User: A valine on one of the target's helices lies among several binder side chains, with a methionine and two leucines close by. How does the binder meet this patch? The target is a nucleotide excision repair endonuclease from Verrucomicrobiota.

Target sequence: MRSVQWWFWPHPRPLVDRFGPEFFRQLPAGPGIYLLCGPAEGVLYVGKAKNLRRRLSSYRVANPDRFPRRIIRLLCRVTRIEWDECADEAAAAYREEMLIAVLQPRFNSAGNVWPKRL

Starting minibinder, 71 residues: MKRKRRFIRFFRKYYRLFRKKGNIDLFIRILLRFLRRAAEGNPGGDPDDLAEALALFRAEVEEILKKRKKQ

Here is the predicted structure of the unmutated complex.
């Protein structure tokens, strides 16, 4: 064993620890919407993706270098994930808008910006 | 656009009701199923008025609640 590896604090992996790696493998690689849900408050966050598998897999490690502190707190609160594949990105955007408007998730408020892709 | 706003207001009312009763997971499942059916071009998938949307939603809720009581 190399001593350097024993000095690193592992980043939290709340989604992998809770759902297991197989959950992420079975996700579709197409566009869709997803809901990050907590135990008491229900829906914490609603999002959309061009590729559901890639987007949700990117949340497997709650890396503070990649995510704001608020998002790290969100990922640690998630106990359930709902998702639904859409026909295309436009359909995903529309359904995301409708879901946010209805559910008014706490973490979709202003200032809660996910890292931009590219 | 008026129908979109009425739809949102309608489902928000029921979301608050389900949240108060502790049935949020059930509401989410129903809402997702309804939106999926609307996207698939169901003849009643995007109803033209609020009364029709309410009837469809109430029927789905009642059916699901009956299954929960039996179990």
């Amino acid at each position: 064993m190399r001593s350097v590896q024993w000095w690193f604090w592992p980043h939290p992996r709340p989604l992998v620890d809770r759902f297991g790696p197989e959950f992420f493998r079975q996700l579709p690689a197409g566009p869709g919407i997803y809901l990050l849900c907590g135990p008491a408050e229900g829906v914490l966050y609603v999002g959309k993706a061009k590729n559901l598998r890639r987007r949700l897999s990117s949340y497997r490690v709650a890396n503070p270098d990649r995510f704001p502190r608020r998002i790290i707190r969100l990922l640690c609160r998630v106990t359930r994930i709902e998702w639904d594949e859409c026909a295309d990105e436009a359909a995903a955007a529309y359904r995301e808008e409708m879901l946010i408007a209805v559910l008014q998730p706490r973490f979709n408020s202003a200032g809660n910006v996910w890292p931009k892709r590219l | 656009m008026k129908r979109k706003r009425r739809f949102i207001r309608f489902f928000r009312k029921y979301y608050r009701l389900f949240r108060k009763k502790g049935n949020i997971d059930l509401f989410i499942r129903i809402l997702l199923r309804f939106l999926r059916r609307a996207a698939e071009g169901n003849p009643g998938g995007d109803p033209d008025d609020l009364a029709e949307a309410l009837a469809l939603f109430r029927a789905e809720v009642e059916e699901i609640l009956k299954k929960r009581k039996k179990q």

Advisor: All structures and binding outcomes here are computed predictions, not laboratory measurements. The valine is target V102. On the binder's first helix, F7, I8, F11 and Y15 cover target M98, A101, V102 and L103, while K4 pairs with target E97 and R12 hydrogen bonds to the target's A101 backbone. On its second helix, F27, L31, L32 and L35 cover target L99, V102 and L103, and I28 meets target V43. Binder D25 and R36 form salt bridges with target R80 and D84.

User: With that as the parent sequence, what does the binder mutant K4R/L31N do?

Advisor: It is predicted to bind far more weakly, with no reliable placement on the target. Arginine keeps the charge that faced target E97, so the likelier cause is the polar asparagine replacing a leucine against target L99 and V102.

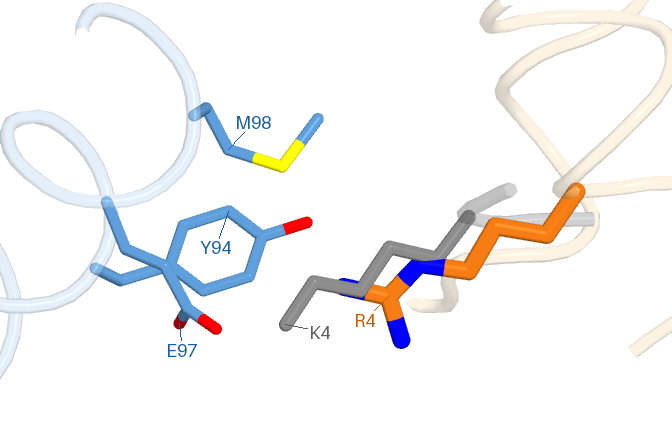
K4R overlaid on the parent's pose, with the old side chain gray, the new one orange, and target Y94, E97 and M98 blue. Here and below, any dashes link polar atoms that lie close in one sampled model; the description keeps to bonds found in a majority of the models.

User: What about K4L/I28L/R36F?

Advisor: Computed binding drops sharply, and the pose is uncertain. The swaps remove the charges paired with target E97 and D84 and reshape the residue against target V43. Losing the salt bridges plausibly hurts, though no swap is isolated.

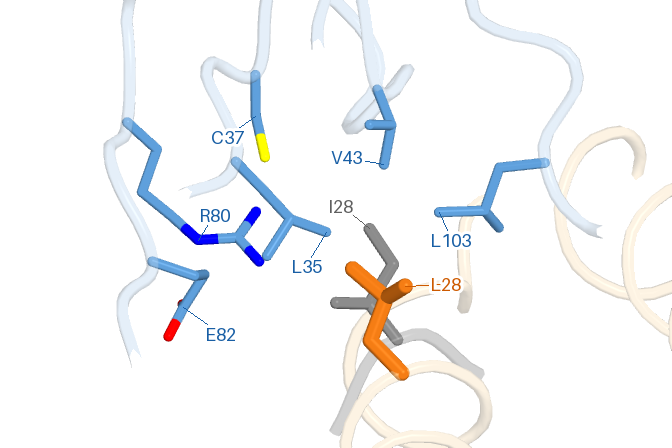
I28L beside target L35, V43 and L103.

User: And F7I/R12K/I28T?

Advisor: Predicted binding is essentially unchanged, so the parent sequence stays. I7 and T28 still reach target M98 and V43, respectively. K12 keeps target V102 but gives up Q104 and the A101 hydrogen bond, a loss tolerated in this combination.

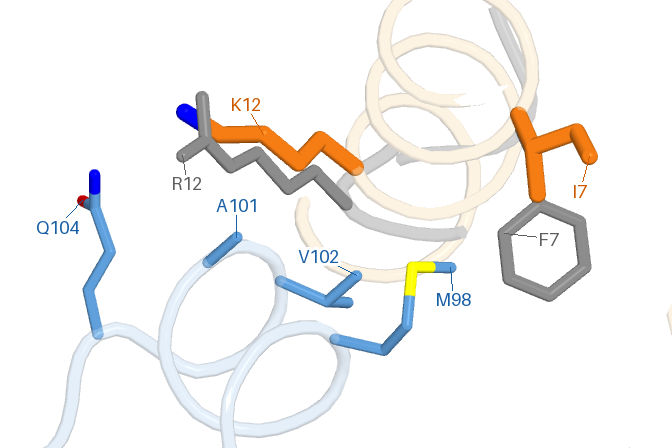
R12K and F7I with target M98, A101, V102 and Q104.

User: How does Y15M/I24S fare?

Advisor: The modelled interaction holds about level, and neither swap is kept. Methionine takes over tyrosine's contact with target L103 and adds V102. Serine makes no lasting contact, but the isoleucine only grazed target E41 and G42.

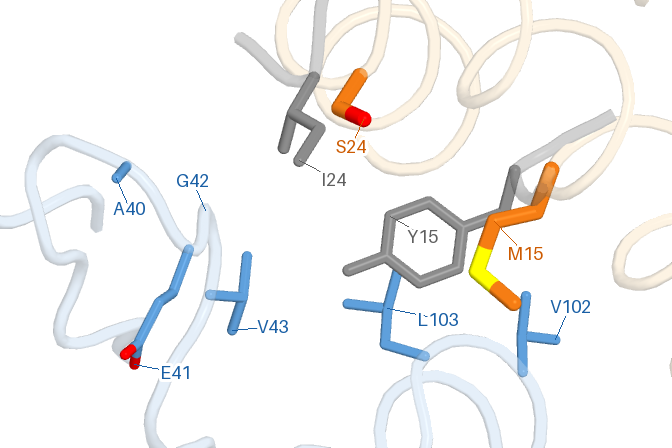
Y15M and I24S with target E41, G42, V102 and L103.

User: What happens with Y15H/I24T/D25R?

Advisor: Predicted binding is improved, and this becomes the parent sequence. H15 stays against target L103, which binder L31 now reaches too, and T24 settles against target E41. R25 trades a salt bridge with target R80 for a contact between like charges, so the contacts do not fully explain the gain.

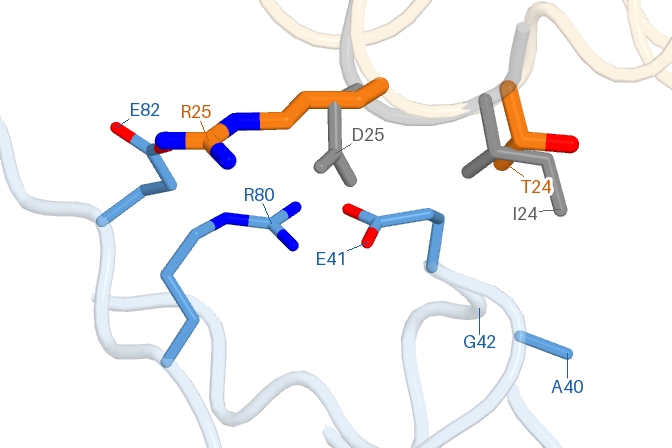
D25R and I24T near target E41, R80 and E82.

User: And R12W/R25H/L31S?

Advisor: This is computed to be very unfavorable, with no dependable pose. Small, polar serine probably cannot cover target L99, V102 and L103 as leucine did, although replacing the arginines beside target A101 and R80 may also contribute.

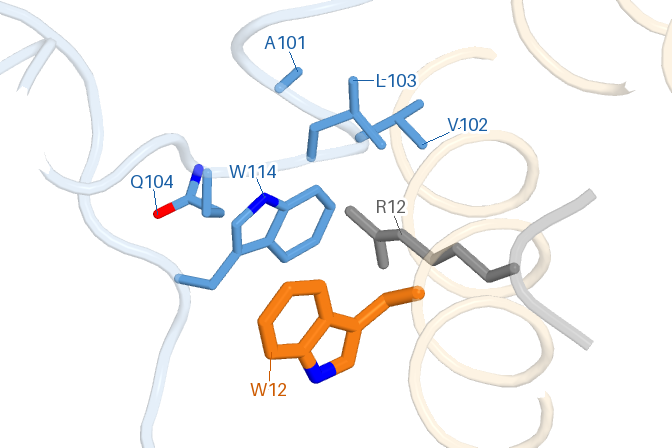
R12W with target A101, V102, Q104 and W114.

User: What does R25Q/F27L do?

Advisor: The modelled interaction gets much weaker. Q25 removes the like-charge pairing and hydrogen bonds to target R80, which looks harmless. L27, however, loses phenylalanine's hold on target V102 and L103, suggesting that the ring's reach matters.

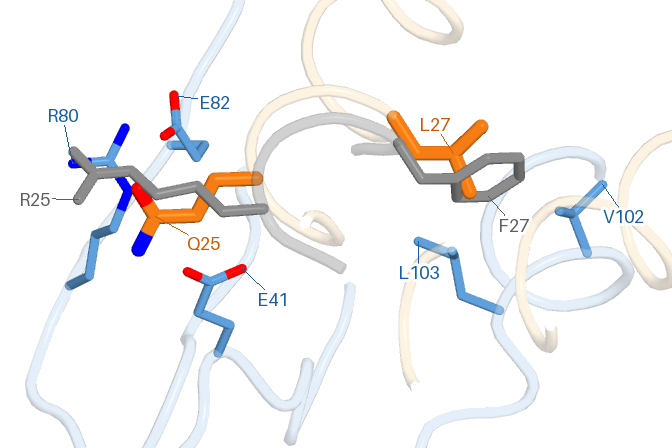
R25Q and F27L with target E41, R80, V102 and L103.

User: How about F10T/T24S/G44A?

Advisor: Computed binding hardly moves, and the parent sequence stands. Binder positions 10 and 44 have no persistent target contact before or after. S24 loses threonine's contact with target E41, apparently at little cost.

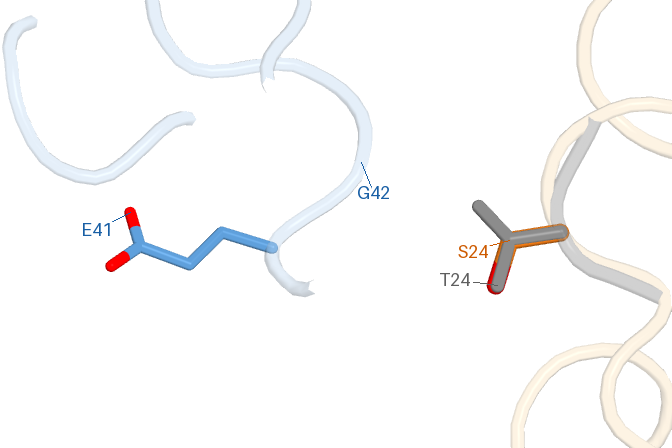
T24S beside target E41 and G42.

User: And F11L/A39E?

Advisor: The mutant is predicted to bind about as tightly and is not adopted. Leucine meets target V102 as phenylalanine did. Unlike alanine, E39 reaches target A91 and pairs with target R95, yet these additions bring no clear net benefit.

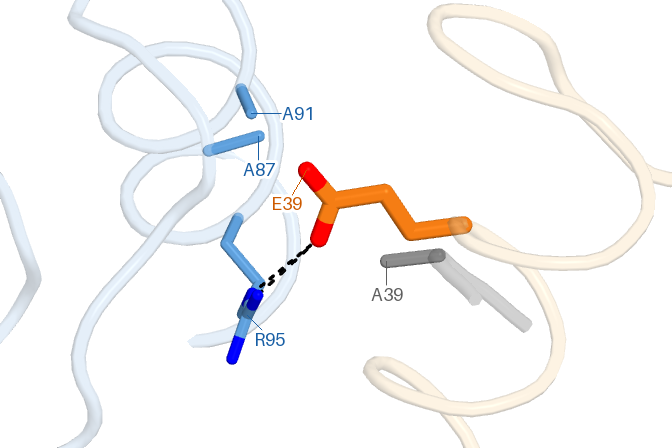
A39E near target A87, A91 and R95.

User: What about F11L/G44A?

Advisor: Again predicted binding is about unchanged, as is the parent sequence. L11 retains target V102, so an aromatic ring seems unnecessary there. A44, in a binder loop, merely brushes target Y94.

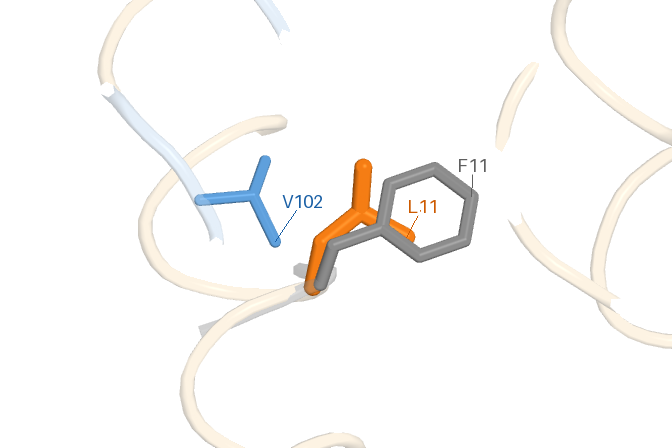
F11L with target V102.

User: What comes of R12L/R25D?

Advisor: Computed binding goes down steeply, even though D25 restores the salt bridge to target R80. L12 keeps target V102 but loses A101 and Q104. Lysine lost those too without evident harm, hinting that positive charge matters at binder position 12. Reversing D25R may also cost something.

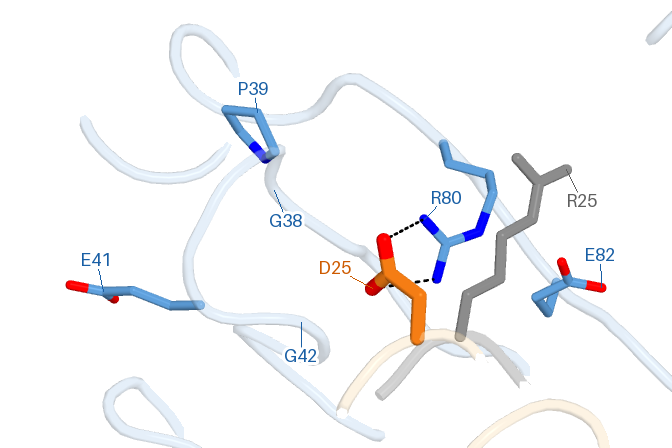
R25D near target E41, R80 and E82.

User: And L32I/A39E/D49K?

Advisor: This mutant is predicted to bind more tightly and becomes the parent sequence. Binder position 32 shifts from target L99 to D84, E39 meets target Y94 and pairs with R95, and K49 stays off the interface. A39E appeared earlier without a gain, so its salt bridge cannot simply take the credit.

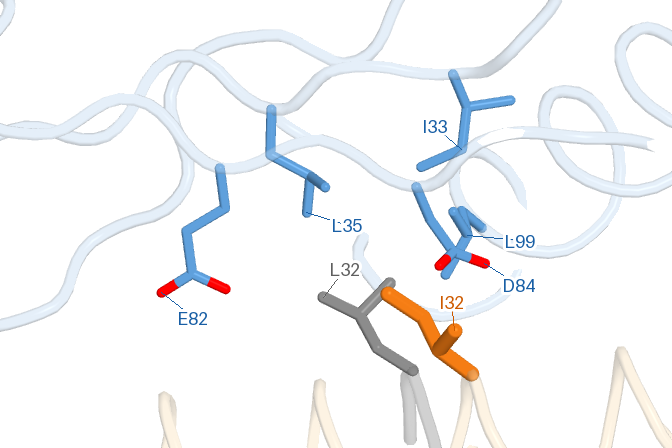
L32I with target I33, L35, D84 and L99.

User: How does R12N/H15K/I28K do?

Advisor: Predicted binding is greatly reduced, and the binder shifts. K28 gains salt bridges to target E41 and E82 but leaves target L35 and L103, while K15 moves from target L103 to V102. N12 only skims target A101 and V102. The new polar contacts apparently cannot replace what is lost.

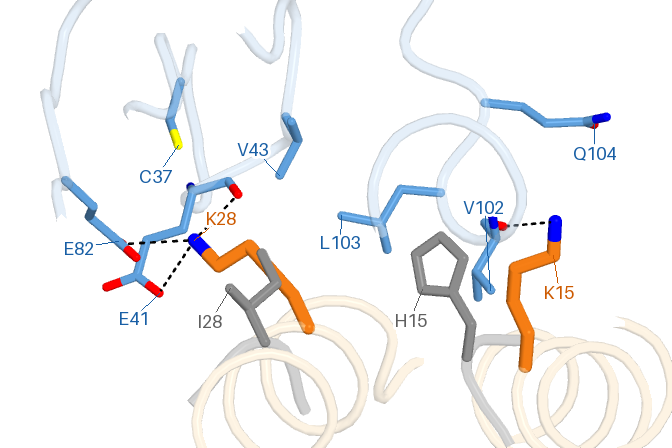
I28K and H15K with target E41, V43, E82, V102 and L103.

User: What about R12L/G22H/T24Y?

Advisor: The modelled interaction becomes far weaker, leaving no trustworthy pose. Arginine's charge and its hydrogen bonds to target A101 and Q104 are removed, and larger residues might crowd the target's E41 loop. Either could be responsible.

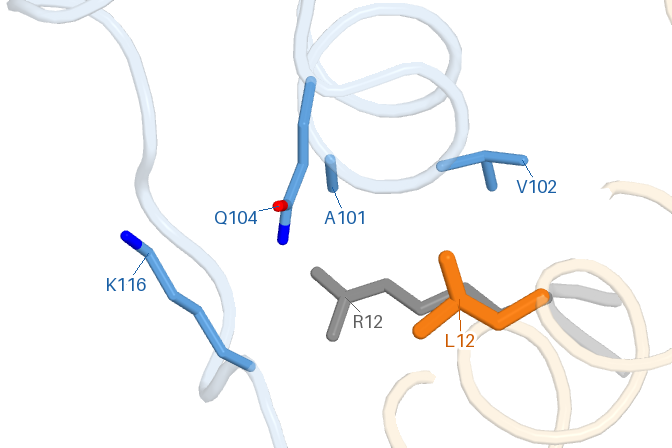
R12L with target A101, V102, Q104 and K116.

User: And F11L/I28T?

Advisor: Computed binding goes up, making this the parent sequence. L11 keeps target V102, while T28 only grazes target L35, V43 and L103, where isoleucine sat snugly. Binder L31, I32 and E39 gain target L103, L99 and A91, respectively. Smaller side chains may let their neighbors settle, but both swaps appeared in neutral mutants, so the benefit seems to depend on context.

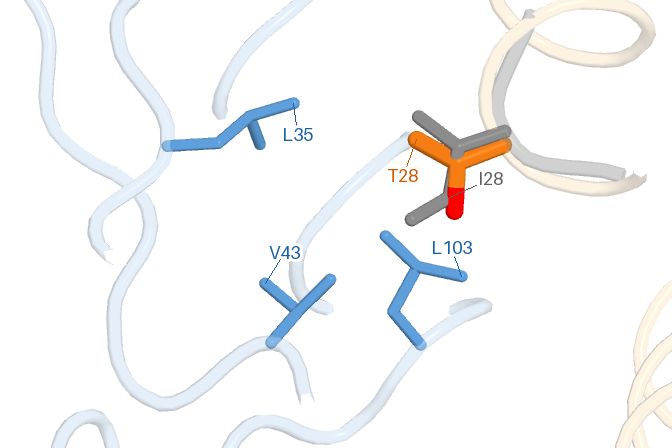
I28T beside target L35, V43 and L103.

User: What does I8L/N23Q/L31R do?

Advisor: It is computed to be strongly unfavorable, with no reliable placement. The swaps near target A101 and E41 are conservative, whereas R31 brings a charge to where leucine met target L99, V102 and L103, making it the likeliest cause.

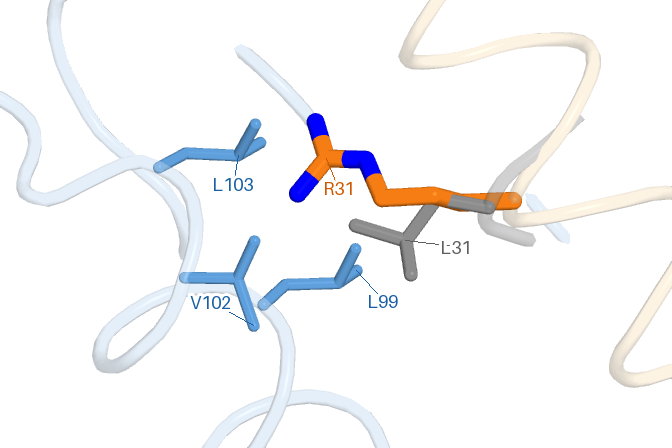
L31R overlaid on the parent's pose, with target L99, V102 and L103.

User: Which design comes out best, and what does this target want?

Advisor: The best carries F11L/Y15H/I24T/D25R/I28T/L32I/A39E/D49K. It is predicted to bind far more tightly than the start, with a confidently modelled interface.

Final sequence: MKRKRRFIRFLRKYHRLFRKKGNTRLFTRILIRFLRRAEEGNPGGDPDKLAEALALFRAEVEEILKKRKKQ

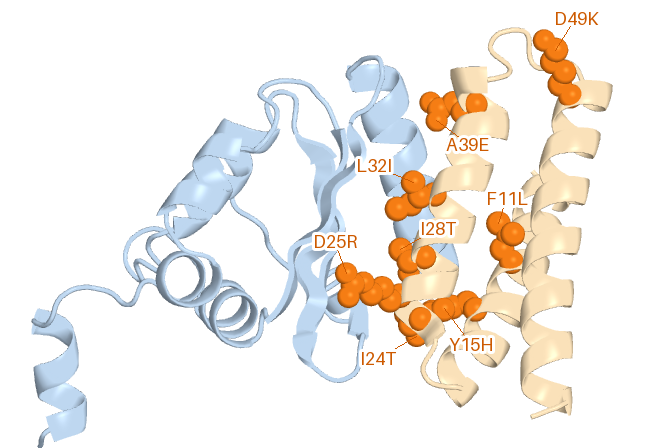
The final complex, with the target pale blue, the binder pale orange, and side chains changed from the start as orange spheres.

The predictions favor hydrophobic cover over target M98, L99, V102 and L103, especially a leucine at binder position 31 and a phenylalanine at 27, supported by binder F7, L11, I32 and L35. At the end of that target helix, binder R12 and H15 hydrogen bond to the backbone, and position 12 seems to prefer a long, positive side chain.

Around this patch they favor complementary charges: binder K4 with target E97, R25 with target E82 despite nearby R80, R36 with target D84, and E39 and E40 with target R95. Binder positions 11 and 28 accept the smaller leucine and threonine.

They disfavor polar or charged residues at binder position 31, shortening F27, uncharged residues at 12, and removing the charges at 4 and 36 together. Each of these lessons is inferred from mutants carrying several swaps.